The target is a lipocalin from the tick Rhipicephalus zambeziensis, possibly only one domain of the full protein. Lipocalins are barrel-shaped proteins, many of which carry small molecules. The binder is a minibinder of 82 residues built from three helices. Every structure and every effect on binding described here was computed, coming from a structure prediction model's scoring of the interface, and nothing was measured at the bench.

Target sequence: MQDFTEMLDTGEQIYVTKRTYNEERVECVYWEKLALNKTDYDFYKWYRKQPRPREWTKQGPQKKKEHLHAKLCRIEGWPVMKIRHSYEKETRAISHRLVFWSWREKCGVLQRPDGNCNQHVWKSNIGKTSLCDRVFWHFCGVITYPVFKKSCIST

Starting binder sequence: LRKLFEEFLKLLYEFKRKKIKEGEDPEEVKAFVEAIVDIVLNALDKNSENGEKVLEKAIEMVEEATKNNLSMKELYLEFKKL

The site combines several surfaces of the target. One is a set of strands carrying Arg74, Trp78, Arg97, Val99, Phe100, Trp101 and Ser102. Next to them are loops with Glu76, Gly77, Trp103, Arg104 and Glu105. Helical residues complete the site: Asp3 and Glu6 near the start of the chain, and Leu131, Arg134, Val135, His138 and Phe139 near its end. It is a mixed surface, with exposed aromatic rings set among charged groups, mostly arginines.

The starting binder met this site with its first two helices. On helix 1, binder Arg2 and Phe5 packed against target Phe139, binder Glu6 paired with target Arg97, and binder Lys10 and Tyr13 reached backbone groups of target Glu76 and Trp101. On helix 2, binder Lys30 paired with target Glu6, binder Glu34 engaged target Ser102, Trp103 and Arg104, and binder Asp38 and Asp45 both paired with target Arg134. Binder Val37, Leu41 and Leu44 added nonpolar contact. Helix 3 made no steady contact with the target.

## K30I + V37Y

Where K30I + V37Y was made on helix 2, this binder's predicted affinity slipped by a large margin, so the starting design remained the best design so far. Lys30 had paired with target Glu6 and packed on target Trp103; Ile30 kept only the packing. Tyr37 still covered target Phe100, as Val37 had, and added contact with target Leu131. On helix 1, binder Tyr13 moved its hydrogen bond from the backbone of target Trp101 to target Arg74. Losing a positive charge opposite target Glu6 probably hurt, but the two swaps came together and the bulkier Tyr37 may share the blame.

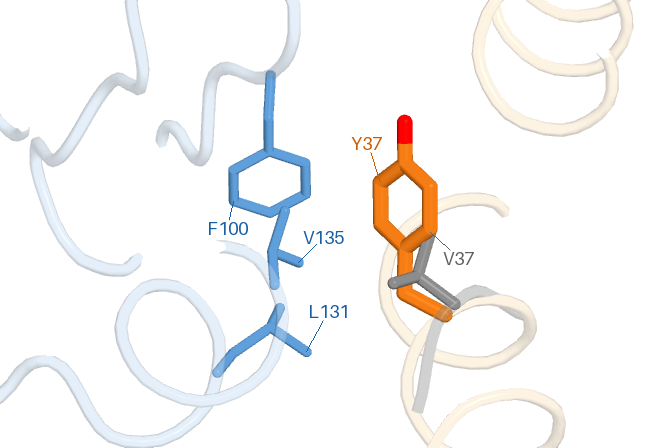
Close-up of V37Y, with the old side chain in gray, the new one in orange, and target residues Phe100, Leu131 and Val135 in blue. Dashes in these pictures mark polar contacts in a single prediction; a bond that most other predictions lack is treated as absent in the text.

## E6M

What was modeled here was E6M, on helix 1, and it appeared to leave binding to the target unaffected; the swap was not kept. Glu6 of the binder had paired with target Arg97 while resting against target Trp78 and Phe139. Met6 gave up the charge pairing but held both aromatic contacts and also lay against Arg97. The nonpolar contact of methionine may have made up for the lost charge.

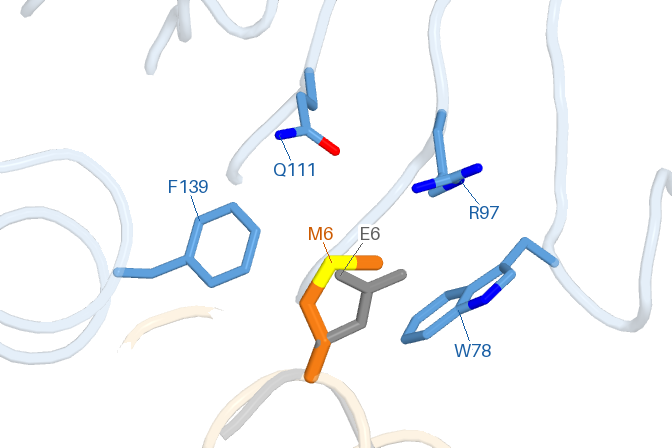
Close-up of E6M, with target residues Trp78, Arg97, Gln111 and Phe139 drawn.

## L41S

Predicted affinity class for L41S: unaltered, and Leu41 stayed in place. This helix 2 residue had packed on target Arg134, Val135 and His138, and the smaller, polar Ser41 kept only the contact with Arg134. Two helix 1 hydrogen bonds to the target's backbone also disappeared, from binder Lys10 to Glu76 and from binder Tyr13 to Trp101, while binder Lys16 gained packing on target Met1. On contacts alone a loss would have been expected, and they do not explain why none was predicted.

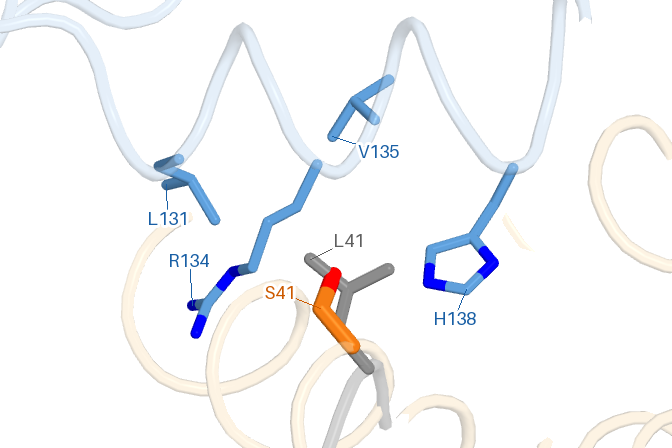
Close-up of L41S, with target residues Leu131, Arg134, Val135 and His138 drawn.

## E6D

The modeled complex suggested that E6D, versus the best design so far, did not change binding to the target, and Glu6 was retained. Aspartate carries the same charge on a shorter side chain. Asp6 kept the salt bridge with target Arg97 and the packing on target Phe139, but no longer covered target Trp78. Binder Lys10 also lost its hydrogen bond to the backbone of target Glu76. Set beside E6M, this suggests that neither the charge pairing nor the contact with Trp78 is essential by itself at this position.

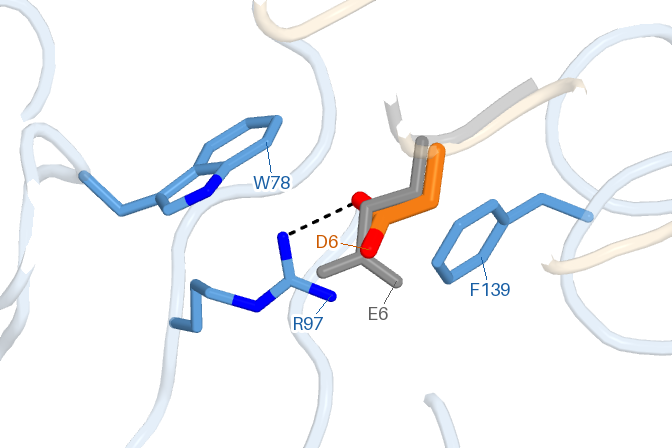
Close-up of E6D, with target residues Trp78, Arg97 and Phe139 drawn.

## K10F + Y13N

Where K10F + Y13N was made on helix 1, this binder's predicted affinity climbed, and the double variant became the best design so far. Lys10 had held the backbone of target Glu76 and packed on target Trp78. Phe10 dropped the hydrogen bond and packed on both Trp78 and its neighbor Gly77. Tyr13 had bonded to the backbone of target Trp101, whereas Asn13 made only loose contact with target Asp3 and Arg74. An aromatic ring suits the exposed face of a tryptophan, so Phe10 is a plausible source of the gain, but the swaps were never separated and neither can be credited alone.

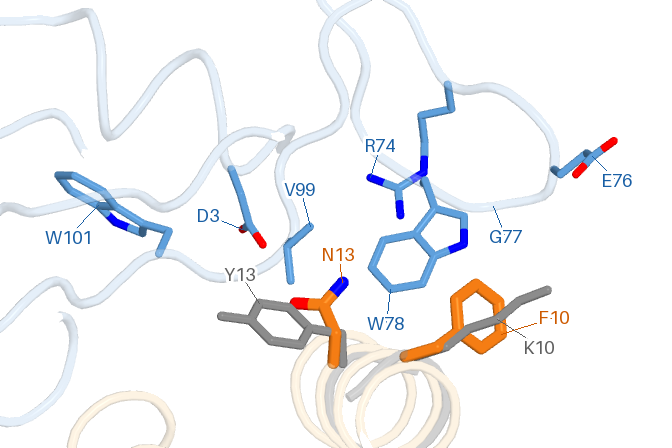
Close-up of K10F + Y13N, with target residues Asp3, Arg74, Glu76, Gly77, Trp78, Val99 and Trp101 drawn.

## D45E

What was modeled in this case was D45E, near the end of helix 2, and it appeared to enhance binding to the target; Glu45 was carried forward. The swap keeps the negative charge and lengthens the side chain. Asp45 had formed a salt bridge with target Arg134, and Glu45 formed the same one. The other recorded change was a loss, that of the salt bridge between binder Lys16 and target Asp3. The contacts therefore don't account for the predicted gain, although the longer side chain clearly suits this spot.

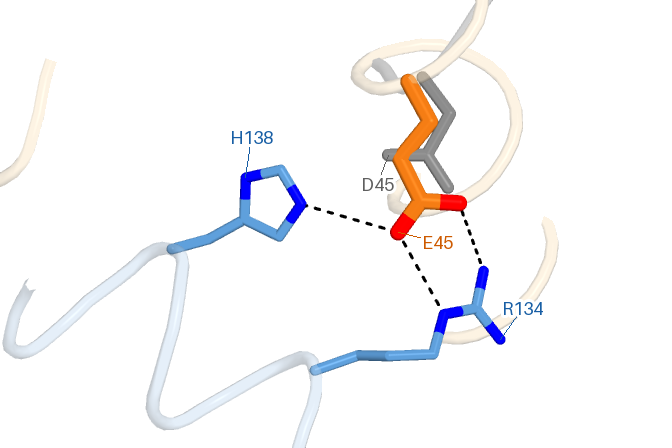
Close-up of D45E, with target residues Arg134 and His138 drawn.

## E34V

Predicted affinity class for E34V: compromised, and severely so. Glu34 was restored. In the middle of helix 2, Glu34 had hydrogen-bonded to target Ser102 and to the backbone of target Trp103 and Arg104, formed a salt bridge with Arg104, and packed on Ser102 and Leu131. Val34 kept only the contact with Leu131. Valine has neither charge nor polar groups to offer, which probably explains the large drop.

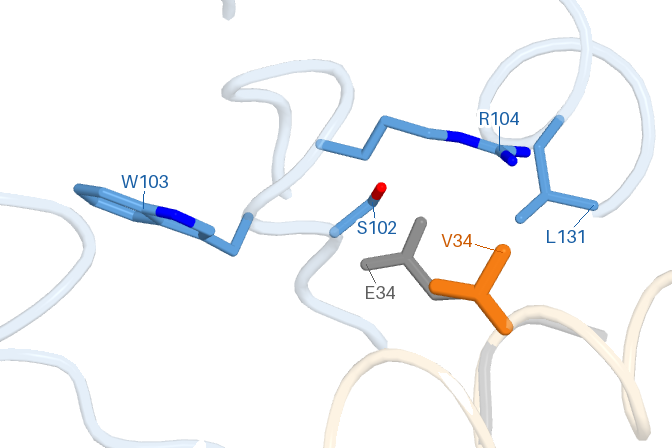
Close-up of E34V, with target residues Ser102, Trp103, Arg104 and Leu131 drawn.

## V33H

The modeled complex suggested that V33H, versus the best design so far, tightened binding to the target, and His33 was kept. Val33, on helix 2, had made no steady contact with the target. His33 packed on target Phe100, a ring that binder Val37 also touches. Over on helix 1, binder Asn13 gained a hydrogen bond to target Asp3. The likeliest reason for the gain is that an aromatic side chain now lies against an aromatic target residue where there had been little contact.

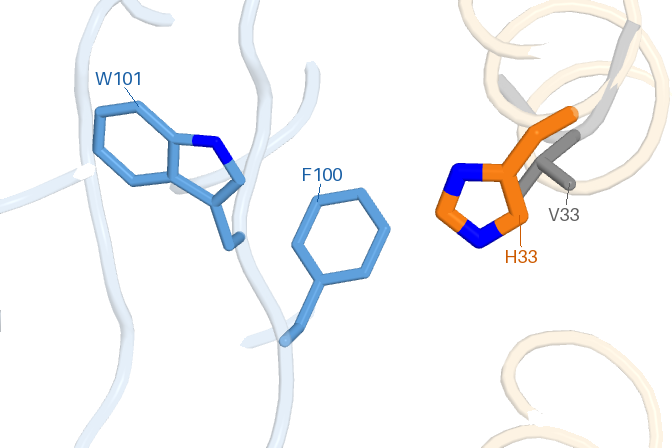
Close-up of V33H, with target residues Phe100 and Trp101 drawn.

## E56R

Where E56R was made, this binder's predicted affinity was preserved, and Glu56 stayed. The position is on helix 3, away from the interface. Neither the original glutamate nor the arginine made steady contact with the target, so even a full reversal of charge had little to act on.

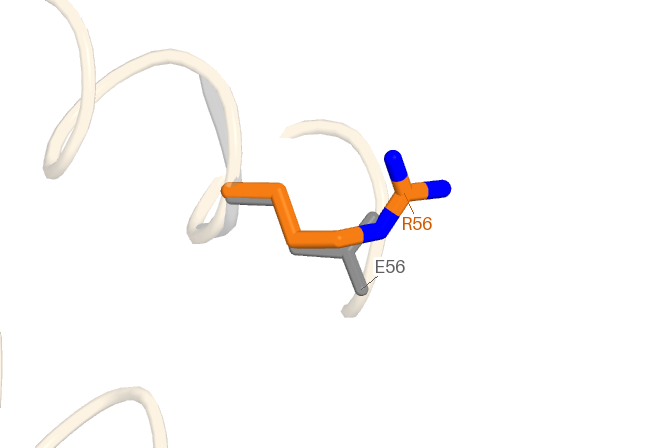
Close-up of E56R, with no target residue close enough to be drawn.

## A31G

What was modeled here was A31G, and it appeared to leave binding to the target unaffected; Ala31 was kept. Although the residue belongs to helix 2, neither alanine nor glycine made steady contact with the target. Glycine generally makes helices more flexible, but no cost to binding was predicted.

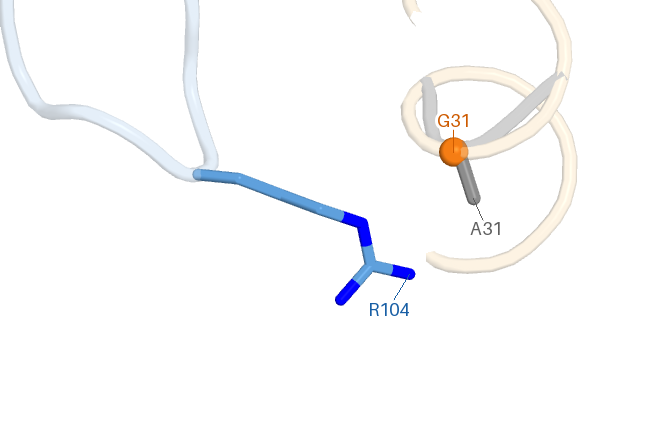
Close-up of A31G, with target residue Arg104 drawn.

## E63Q

Predicted affinity class for E63Q: unaltered, so Glu63 remained. This is another helix 3 position with no steady contact before or after the swap. Glutamine is close to glutamate in size but uncharged, and with no target partner nearby the lost charge seems to have had no consequence.

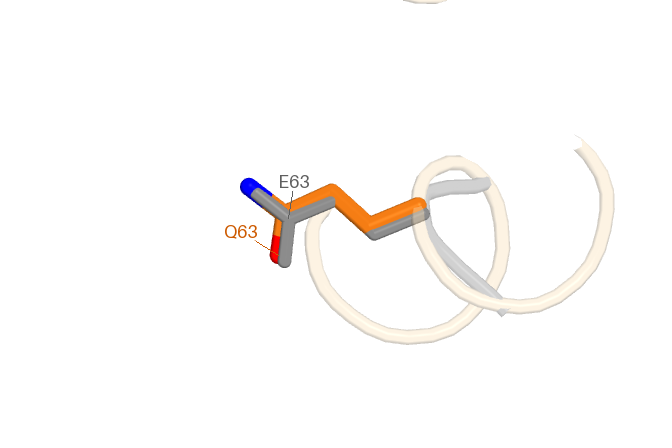
Close-up of E63Q, with no target residue close enough to be drawn.

## L9N

The modeled complex suggested that L9N, versus the best design so far, greatly loosened binding to the target, and Leu9 was restored. On helix 1, Leu9 had only grazed target Val99, Phe100, Val135 and Phe139. Asn9 gained a hydrogen bond to the backbone of Val99, while binder Asn13 lost its bond to target Asp3. A polar side chain in these largely nonpolar surroundings is the probable problem, and the new hydrogen bond did not make up for it.

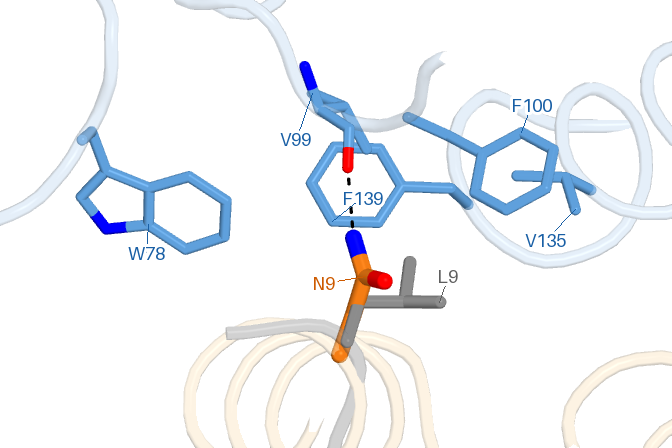
Close-up of L9N, with target residues Trp78, Val99, Phe100, Val135 and Phe139 drawn.

## D38A

Where D38A was made on helix 2, this binder's predicted affinity held steady, and Asp38 was kept. Asp38 had formed a salt bridge with target Arg134. Ala38 could not, and only grazed Arg134 and target Leu131, while binder Val37 lost its packing on Leu131. Binder Glu45 also pairs with Arg134, which may be why the loss was tolerated.

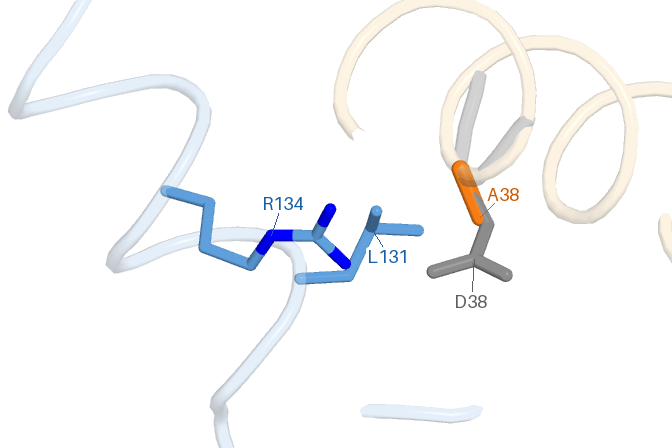
Close-up of D38A, with target residues Leu131 and Arg134 drawn.

## D38A + L44M

What was modeled in this case was D38A + L44M, and it appeared to leave binding to the target unaffected, so neither swap was adopted. Ala38 again gave up the salt bridge with target Arg134 and kept only slight contact there. Further along helix 2, Met44 packed on target His138 just as Leu44 had. Methionine is nonpolar like leucine, so that contact was little changed.

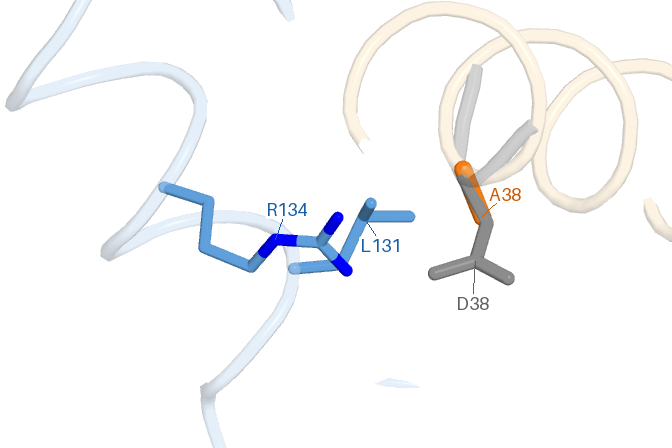
Close-up of D38A from the D38A + L44M variant, with target residues Leu131 and Arg134 drawn.

## S71T

Predicted affinity class for S71T: unaltered, and Ser71 stayed. This residue lies in a binder loop away from the target, and neither serine nor threonine made steady contact. The swap adds one methyl group and keeps the hydroxyl, a small change in a place the target does not reach.

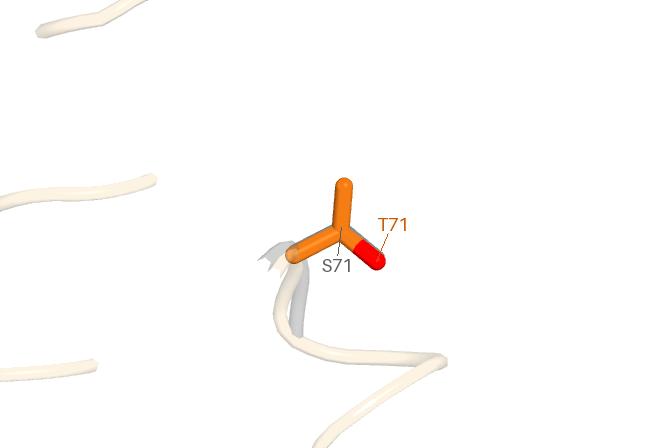
Close-up of S71T, with no target residue close enough to be drawn.

## K30I + E34N

The modeled complex suggested that K30I + E34N, versus the best design so far, loosened binding to the target by a wide margin, and both original residues were retained. Ile30 lost the salt bridge with target Glu6 and only grazed target Trp103. Asn34 kept its packing on target Leu131 but lost the hydrogen bonds to target Ser102, Trp103 and Arg104, along with the salt bridge to Arg104. Asparagine is polar but shorter than glutamate and uncharged, so it probably cannot replace it here. How much of the drop belongs to K30I can't be told from this pair.

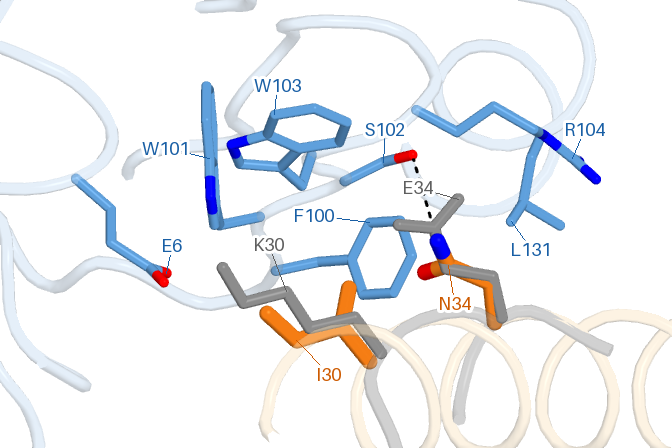
Close-up of K30I + E34N, with target residues Glu6, Phe100, Trp101, Ser102, Trp103, Arg104 and Leu131 drawn.

## L44M

Where L44M was made alone on helix 2, this binder's predicted affinity was again preserved, and Leu44 stayed. Both side chains packed on target His138. The two are similar in size and both nonpolar, which fits the lack of change here and in the earlier pairing with D38A.

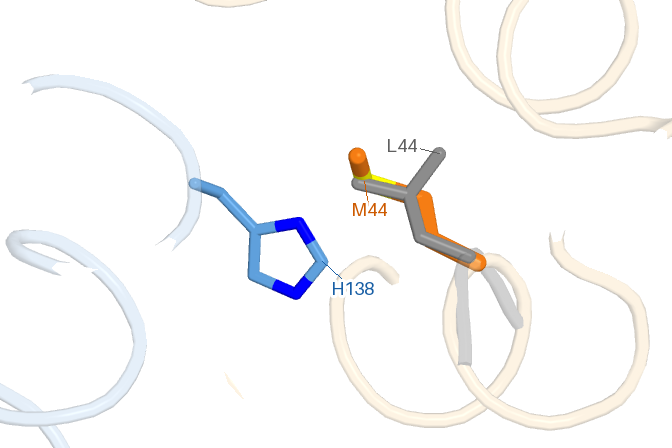
Close-up of L44M, with target residue His138 drawn.

## The final design

The overall best design carries K10F, Y13N, V33H and D45E, and its binding is predicted to be far better than that of the starting binder.

Final binder sequence: LRKLFEEFLFLLNEFKRKKIKEGEDPEEVKAFHEAIVDIVLNALEKNSENGEKVLEKAIEMVEEATKNNLSMKELYLEFKKL

In the final model, binder Phe10 packs on target Gly77 and Trp78, Asn13 hydrogen-bonds to target Asp3, His33 covers target Phe100, and Glu45 pairs with target Arg134 and hydrogen-bonds to target His138. Binder Lys16 again pairs with target Asp3, and binder Glu14 pairs with target Arg74.

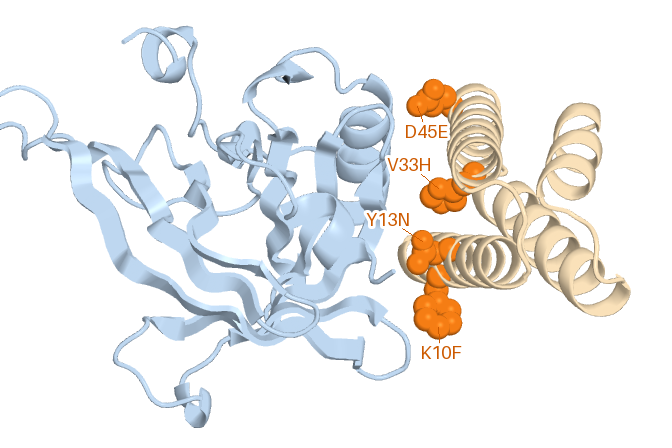
The whole final complex, with the target in pale blue, the binder in pale orange, and the side chains that differ from the start shown as orange spheres.

## What this target wants from a binder

The predictions favor a binder that sets two helices against the site and matches each patch with the right kind of side chain. The clearest requirement is at binder position 34, where glutamate reaches target Ser102, Trp103 and Arg104. Valine there was predicted to be very costly, and asparagine fared just as badly, though alongside K30I. At position 30, a positive charge facing target Glu6 looks worth keeping, but isoleucine was tried only in pairs, so this is less certain.

The target's exposed rings favor aromatic partners. Histidine at position 33, against target Phe100, was predicted to help by itself. Phenylalanine at position 10, against target Trp78, came with a gain shared with Y13N. Position 9 should stay nonpolar, since asparagine there was predicted to be very damaging. Near target Arg134, glutamate at position 45 was favored over aspartate, for reasons the contacts leave open.

Other positions look forgiving. Binder Glu6 could become methionine or aspartate, Leu41 serine, Asp38 alanine and Leu44 methionine with no predicted change. Swaps away from the target, at positions 31, 56, 63 and 71, also changed nothing. One weakness was never tested: binder Arg17 still sits close to target Arg74, a like charge that a neutral or acidic side chain might relieve.

Above all, the predictions advise against removing the acid that holds the Ser102 to Arg104 stretch, and against placing polar groups where helix 1 faces the target's nonpolar residues.